Target, an alphaproteobacterial sulfurtransferase (possibly a single domain): MSLIYADDLAPDAALKCLLEDSSTYLIDVRTKAETIFVGVPQLSNLENGVDLSEKYCLIEWQLFPSMQTNDSFIDELSARLDKWRSHDGVEAADRVLLFLCRSGVRSAYAADVATKMGCNKSYNISGGFEGDVNDGGHRSHLSGWKFTGLPWSQ

Starting minibinder, 89 residues: SKEMKLFKRLVKKLFKKMKKMIKDGVSAEEIVDVVKKDLAKESLRLQMNVIMQLVVELHEDPEVDREVYREILKLFQAEKDELEARANQ

A model of the two together, with the target as the first chain:
Amino acid sequence: MSLIYADDLAPDAALKCLLEDSSTYLIDVRTKAETIFVGVPQLSNLENGVDLSEKYCLIEWQLFPSMQTNDSFIDELSARLDKWRSHDGVEAADRVLLFLCRSGVRSAYAADVATKMGCNKSYNISGGFEGDVNDGGHRSHLSGWKFTGLPWSQ
Amino acid sequence: SKEMKLFKRLVKKLFKKMKKMIKDGVSAEEIVDVVKKDLAKESLRLQMNVIMQLVVELHEDPEVDREVYREILKLFQAEKDELEARANQ
Repeated sequence: MSLIYADDLAPDAALKCLLEDSSTYLIDVRTKAETIFVGVPQLSNLENGVDLSEKYCLIEWQLFPSMQTNDSFIDELSARLDKWRSHDGVEAADRVLLFLCRSGVRSAYAADVATKMGCNKSYNISGGFEGDVNDGGHRSHLSGWKFTGLPWSQ
Repeated sequence: SKEMKLFKRLVKKLFKKMKKMIKDGVSAEEIVDVVKKDLAKESLRLQMNVIMQLVVELHEDPEVDREVYREILKLFQAEKDELEARANQ
């Protein structure tokens, strides 16, 4: 099956995009439980006092514990796009969206859905937050936001 | 499914029980011990799923004292890790 979205971005490229473009949003599509037990990207207290915490939101792609697809995903994203447009006037087609999950799989599907909604600048963050398992069965040793050394909190 | 219905019932029952104990000033350690005892007969996976969802419910509830929440989260994190280890044996 072929997914359609703008491109994959490494986590450090995604952070650079957030820093350089004030209309960009980081959309975490993990479950709420994952964010609490594993942590989230820390977008506050960045270098030079930069605070991008308002650019992070959670829209679950799958629902814990069944991990069934969230039937409300499109409605939730649409509501966020409307709110953001009301604030800054940027239309969905012109807004960069960065999708993040555990390892890059769910977020690729989410980016595809966003693209089909008209968000033409939707990107998947490769490796996600925790990355893939290594040969020893441990994450964050090969790829991901944490492995890249980017700031995060729990 | 039967497992999903049981999950939802346990979360609802235990969350209500936890909120009452929090309101009554019961310590986080005792609250967690009660929850662990109430879940002990269930499968390891169900126990893990229920405590994870209970933390989510406590996180989302503005009536729950944030310091009590943080203590419960720490204890449930430790229990989740222990249950995970047992499940992988």

The site comprised a helical patch around target A33, I36 and F37 and a loop bearing target F64, P65 and S66. Binder helices 3 and 4 covered the patch, while binder M4 and F7 (helix 1) and N49 and M52 (helix 3) met the loop. All structures and effects came from comparing predicted complexes, and none was measured.

When M4->L + N49->E was made, the binder was predicted to bind worse. Binder L4 kept target P65 but lost S66. Binder E49 still lay against target F64 and P65, where a charge may have been less welcome than a neutral amide.

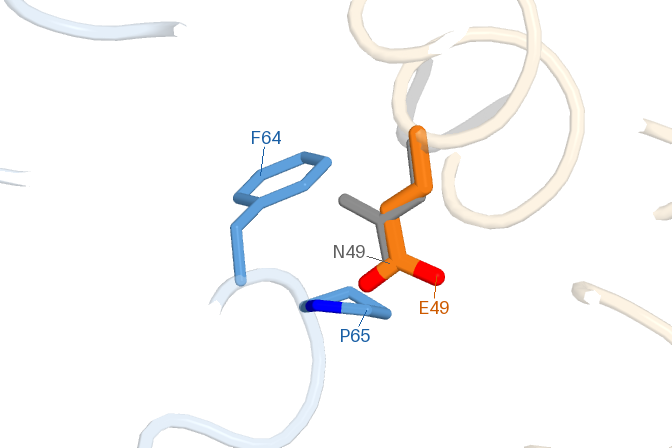
N49->E beside target F64 and P65, with the old side chain gray, the new one orange and target residues blue. Only one of the repeated predictions is pictured each time, with dashes for its possible hydrogen bonds; the text goes by what most predictions agree on, which may be fewer bonds.

With Q77->R + Q89->R in place, predicted binding improved, and this design became the parent sequence. In binder helix 4, Q77 had only rested on target F37. The longer arginine also reached target Q154 and hydrogen-bonded to the backbone of I36 and F37, a possible source of the gain. Binder position 89, at the C terminus, had no stable contact before or after.

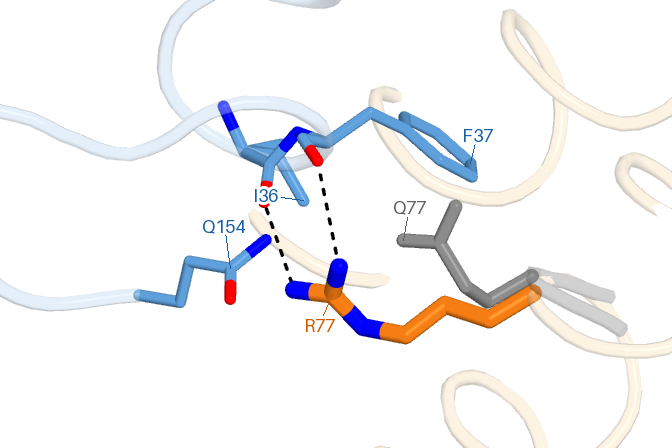
Q77->R with target I36, F37 and Q154.

F7->W + Y69->R left a weaker predicted binder. Binder W7 met target F64 as well as P65, whereas F7 had met only P65 in the parent sequence. Target I36 lost its contacts with binder positions 69 and 73 in helix 4 but gained one with V56. These mixed changes did not clearly explain the decline.

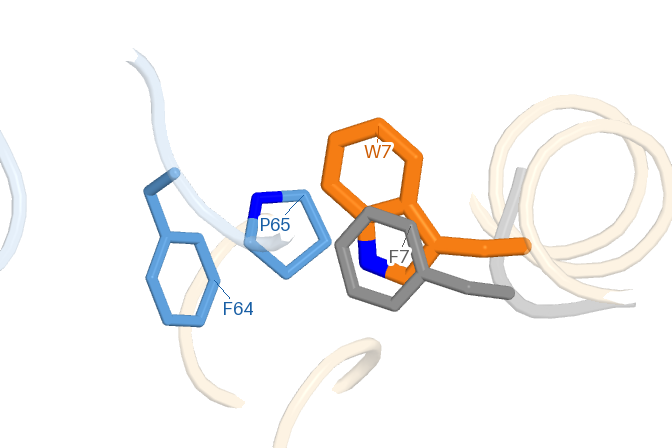
F7->W with target F64 and P65.

When N49->A + L83->Y was introduced, expected binding fell. The short binder A49 retained target F64 but no longer reached P65, which suggested poorer coverage of the loop. Binder position 83, in helix 4, did not engage the target in either form.

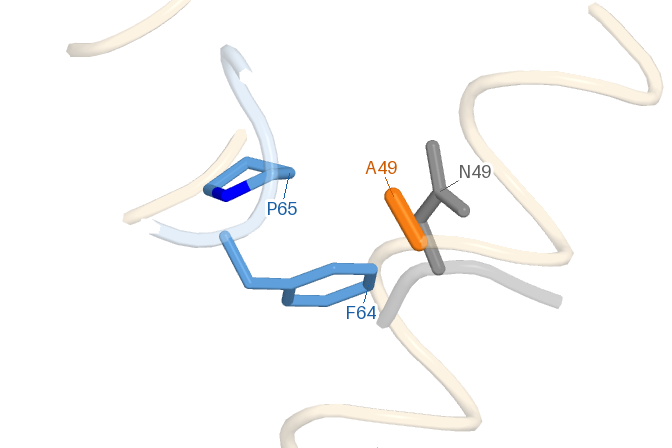
N49->A with target F64 and P65.

With E67->D + K80->Y, both in helix 4, the binder was modelled to bind better, and both replacements were carried forward. Binder position 67 stayed off the target. Binder Y80, like the lysine, lay against target F37, and an aromatic ring plausibly suited that partner better. Binder I51 also gained target F37, and F7 regained target F64.

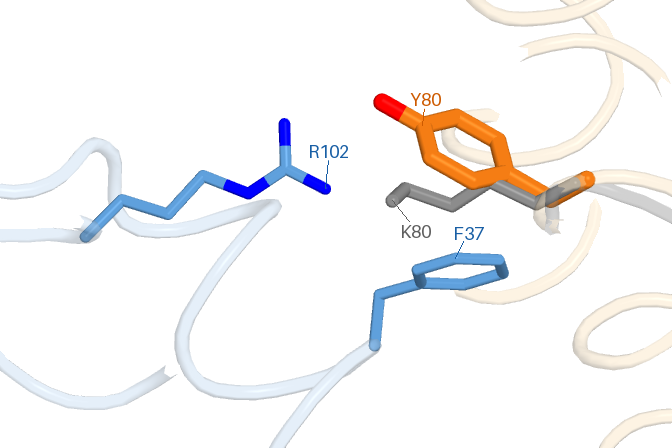
K80->Y with target F37 and R102, the old binder superposed on the new pose.

H59->F + E84->G gave a weaker binder in the prediction. Binder F59, in helix 3, contacted target I36 as the histidine had. Binder E84, in helix 4, had formed salt bridges with target R102 and R139, whereas glycine only grazed G137. Lost charge pairing was a likely cost, and glycine also tends to destabilize helices.

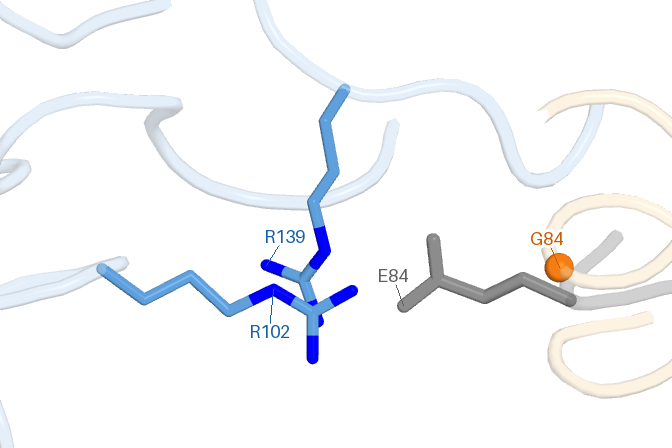
E84->G with target R102 and R139.

When Y80->F + E84->R was made, predicted binding became far worse. Binder F80 remained against target F37 without the hydroxyl. Binder R84 lost the salt bridges and found no stable partner, as might be expected of a positive charge facing target arginines.

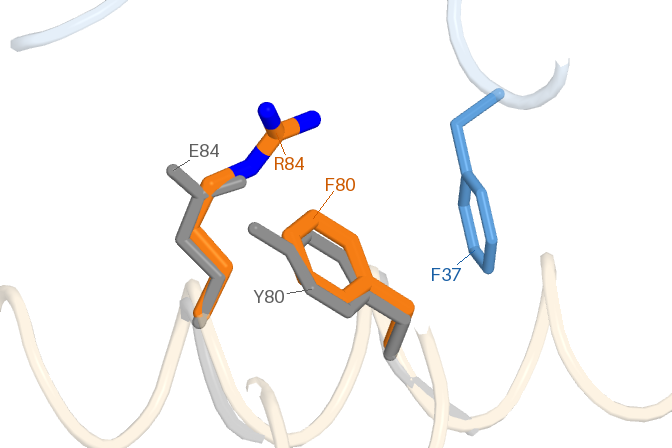
E84->R + Y80->F with target F37, the old binder superposed on the new pose.

With V56->T + E84->L in place, the binder was expected to bind worse. In binder helix 3, V56 had contacted target A33 and I36, but threonine kept only I36. Binder L84 could not pair with the target arginines and made no lasting contact. Either loss could have contributed.

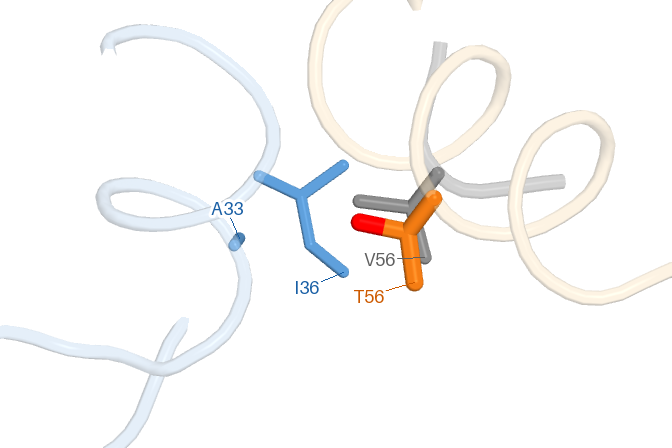
V56->T with target A33 and I36.

Y80->K + A85->L produced a weaker predicted binder. Binder K80 still met target F37, but the I51 contact with that ring disappeared, consistent with a preference for tyrosine at binder position 80. In helix 4, binder A85 had sat against target G137, a contact the bulkier leucine did not keep.

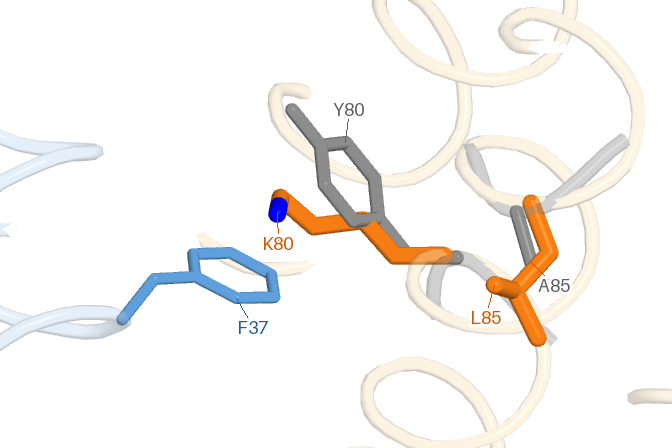
Y80->K + A85->L with target F37, the old binder superposed on the new pose.

When M52->F + Y69->L was introduced, the predicted outcome was far worse, and the binder could not be placed reliably. Binder M52 had spanned target A33, E34, F37 and F64, while Y69 had only brushed target I36. A rigid ring may not have fitted where the flexible methionine did, but no new contacts were available to check this.

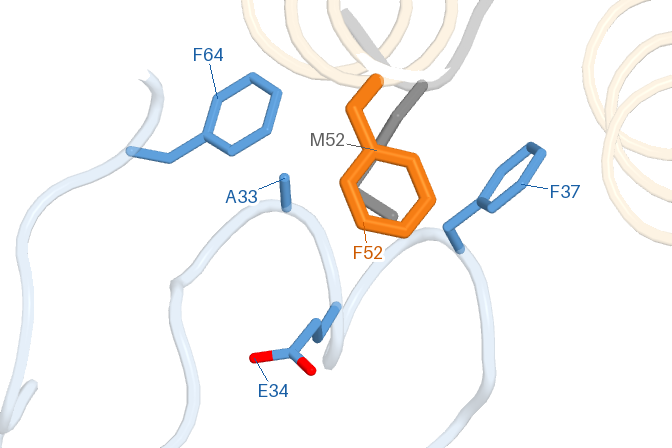
M52->F with target A33, E34, F37 and F64.

With I51->M + V56->N, both in helix 3, predicted binding was about the same, and the parent sequence was retained. Binder M51 touched target F37 more lightly than isoleucine had. Binder N56 kept target A33 and I36 and added a hydrogen bond to the A33 backbone, which may have offset that loss.

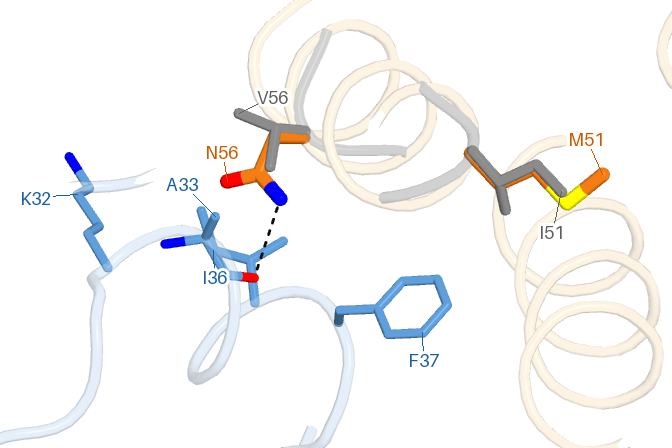
V56->N + I51->M with target K32, A33, I36 and F37.

F7->L + E84->R left a far weaker binder in the model. Binder L7 kept target P65 but lost the aromatic contact with F64. Binder R84 again gave up the salt bridges to target R102 and R139. Both designs carrying this charge reversal fell steeply, which implicated it without isolating it.

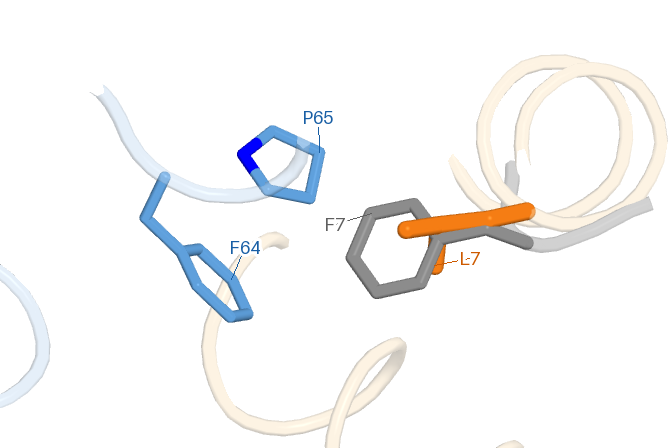
F7->L with target F64 and P65.

When R77->S + E84->D was made, the binder was predicted to bind better, and this became the parent sequence. By this stage binder R77 lay on target F37 and paired with E130, but also sat near the positively charged target R102 and K146. Serine only skimmed target F37 and Q154, and may have relieved that repulsion. The shorter binder D84 preserved the salt bridges to target R102 and R139. Binder N88 gained contacts with target V133 and G137, including a hydrogen bond to the G137 backbone.

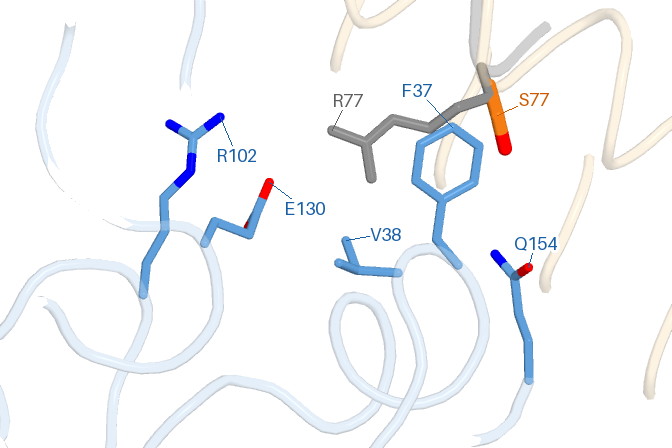
R77->S with target F37, V38, R102, E130 and Q154.

With M52->Q + D84->S in place, expected binding was far worse. Binder Q52 kept target A33, F37 and F64 but lost E34, and brought a polar amide into a largely hydrophobic pocket. Binder S84 only brushed target R102 and G137, so a small polar group apparently could not stand in for the negative charge.

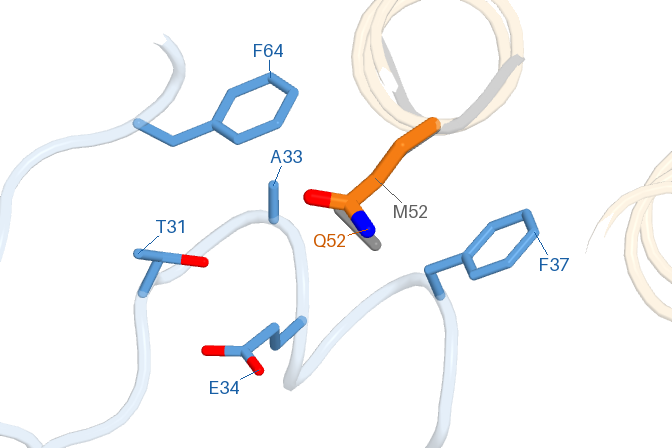
M52->Q with target T31, A33, E34, F37 and F64.

V56->L + H59->Y yielded a weaker predicted binder. Binder L56 retained target I36 but lost A33, and Y59 met target I36 as the histidine had. The larger side chains may have fitted the patch less closely, and a new salt bridge between binder E60 and target K32 did not compensate.

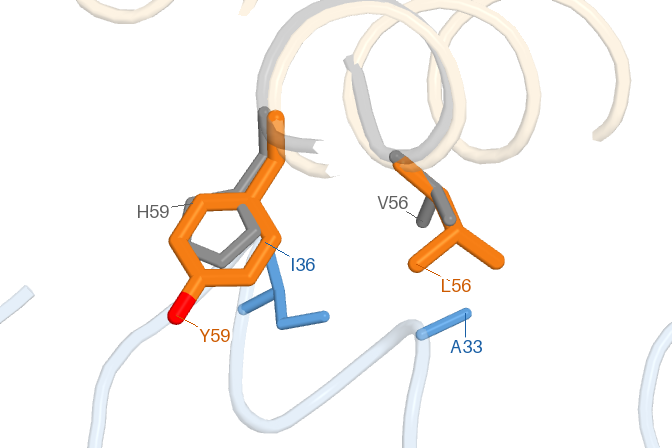
V56->L + H59->Y with target A33 and I36.

When M4->N + R89->T was introduced, predicted binding stayed about the same, and neither replacement was kept. Binder N4 only grazed target P65, where methionine had covered P65 and S66. Binder R89 had come to hydrogen-bond to the target G136 backbone, whereas threonine lightly touched D135, G136 and G137. Both positions therefore seemed peripheral.

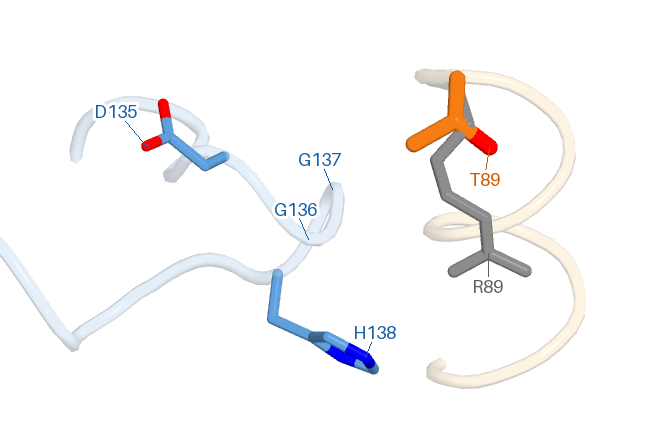
R89->T with target D135, G136, G137 and H138.

With H59->M + N88->T, the prediction was far worse and gave no dependable binding arrangement. Binder H59 had rested on target I36, and N88, in helix 4, had contacted target V133 and hydrogen-bonded to the G137 backbone. The shorter, branched threonine may have been unable to keep that bond, but the two replacements could not be separated.

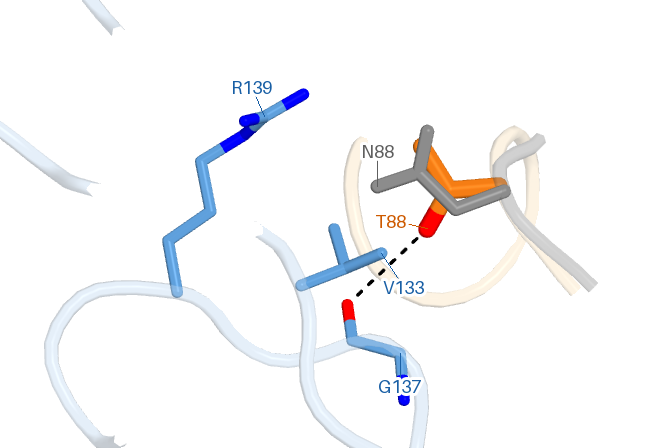
N88->T with target V133, G137 and R139.

The best design carried E67->D + Q77->S + K80->Y + E84->D + Q89->R. It was predicted to bind far better than the starting sequence, with a confidently modelled interface.

Final sequence: SKEMKLFKRLVKKLFKKMKKMIKDGVSAEEIVDVVKKDLAKESLRLQMNVIMQLVVELHEDPEVDRDVYREILKLFSAEYDELDARANR

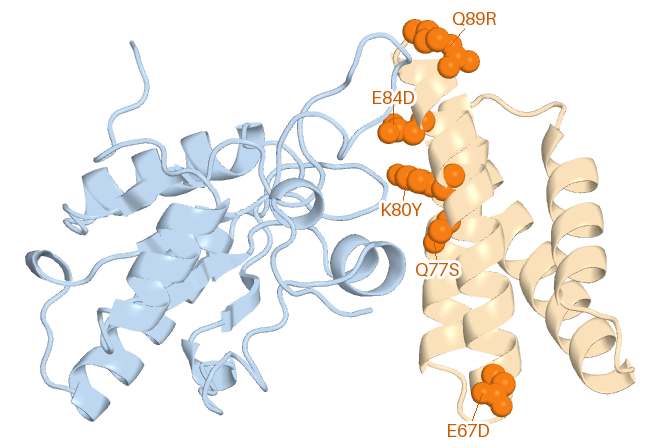
The final complex, with the target pale blue, the binder pale orange and side chains that differ from the start as orange spheres.

The predictions favored a binder that combined hydrophobic coverage with a charged anchor, although every replacement was tested in a pair. The clearest preference was for an acid at binder position 84, facing target R102 and R139. Every design lacking it fared worse, and arginine there accompanied large declines. Around target F37 and F64, the predictions favored the flexible, nonpolar binder M52 and the aromatic Y80 and F7, with the neutral N49 reaching target P65. At target A33 and I36, they favored binder H59 and a residue at 56 that met both, either valine or asparagine.

Near target G137, a small binder A85 and a hydrogen-bonding N88 were preferred. Serine at binder position 77, together with D84, outperformed arginine beside the target's basic residues, while binder positions 4 and 89 appeared tolerant. The changes to avoid were loss of the negative charge at binder position 84, a ring or amide at 52, and added bulk at 7, 56, 59 or 85.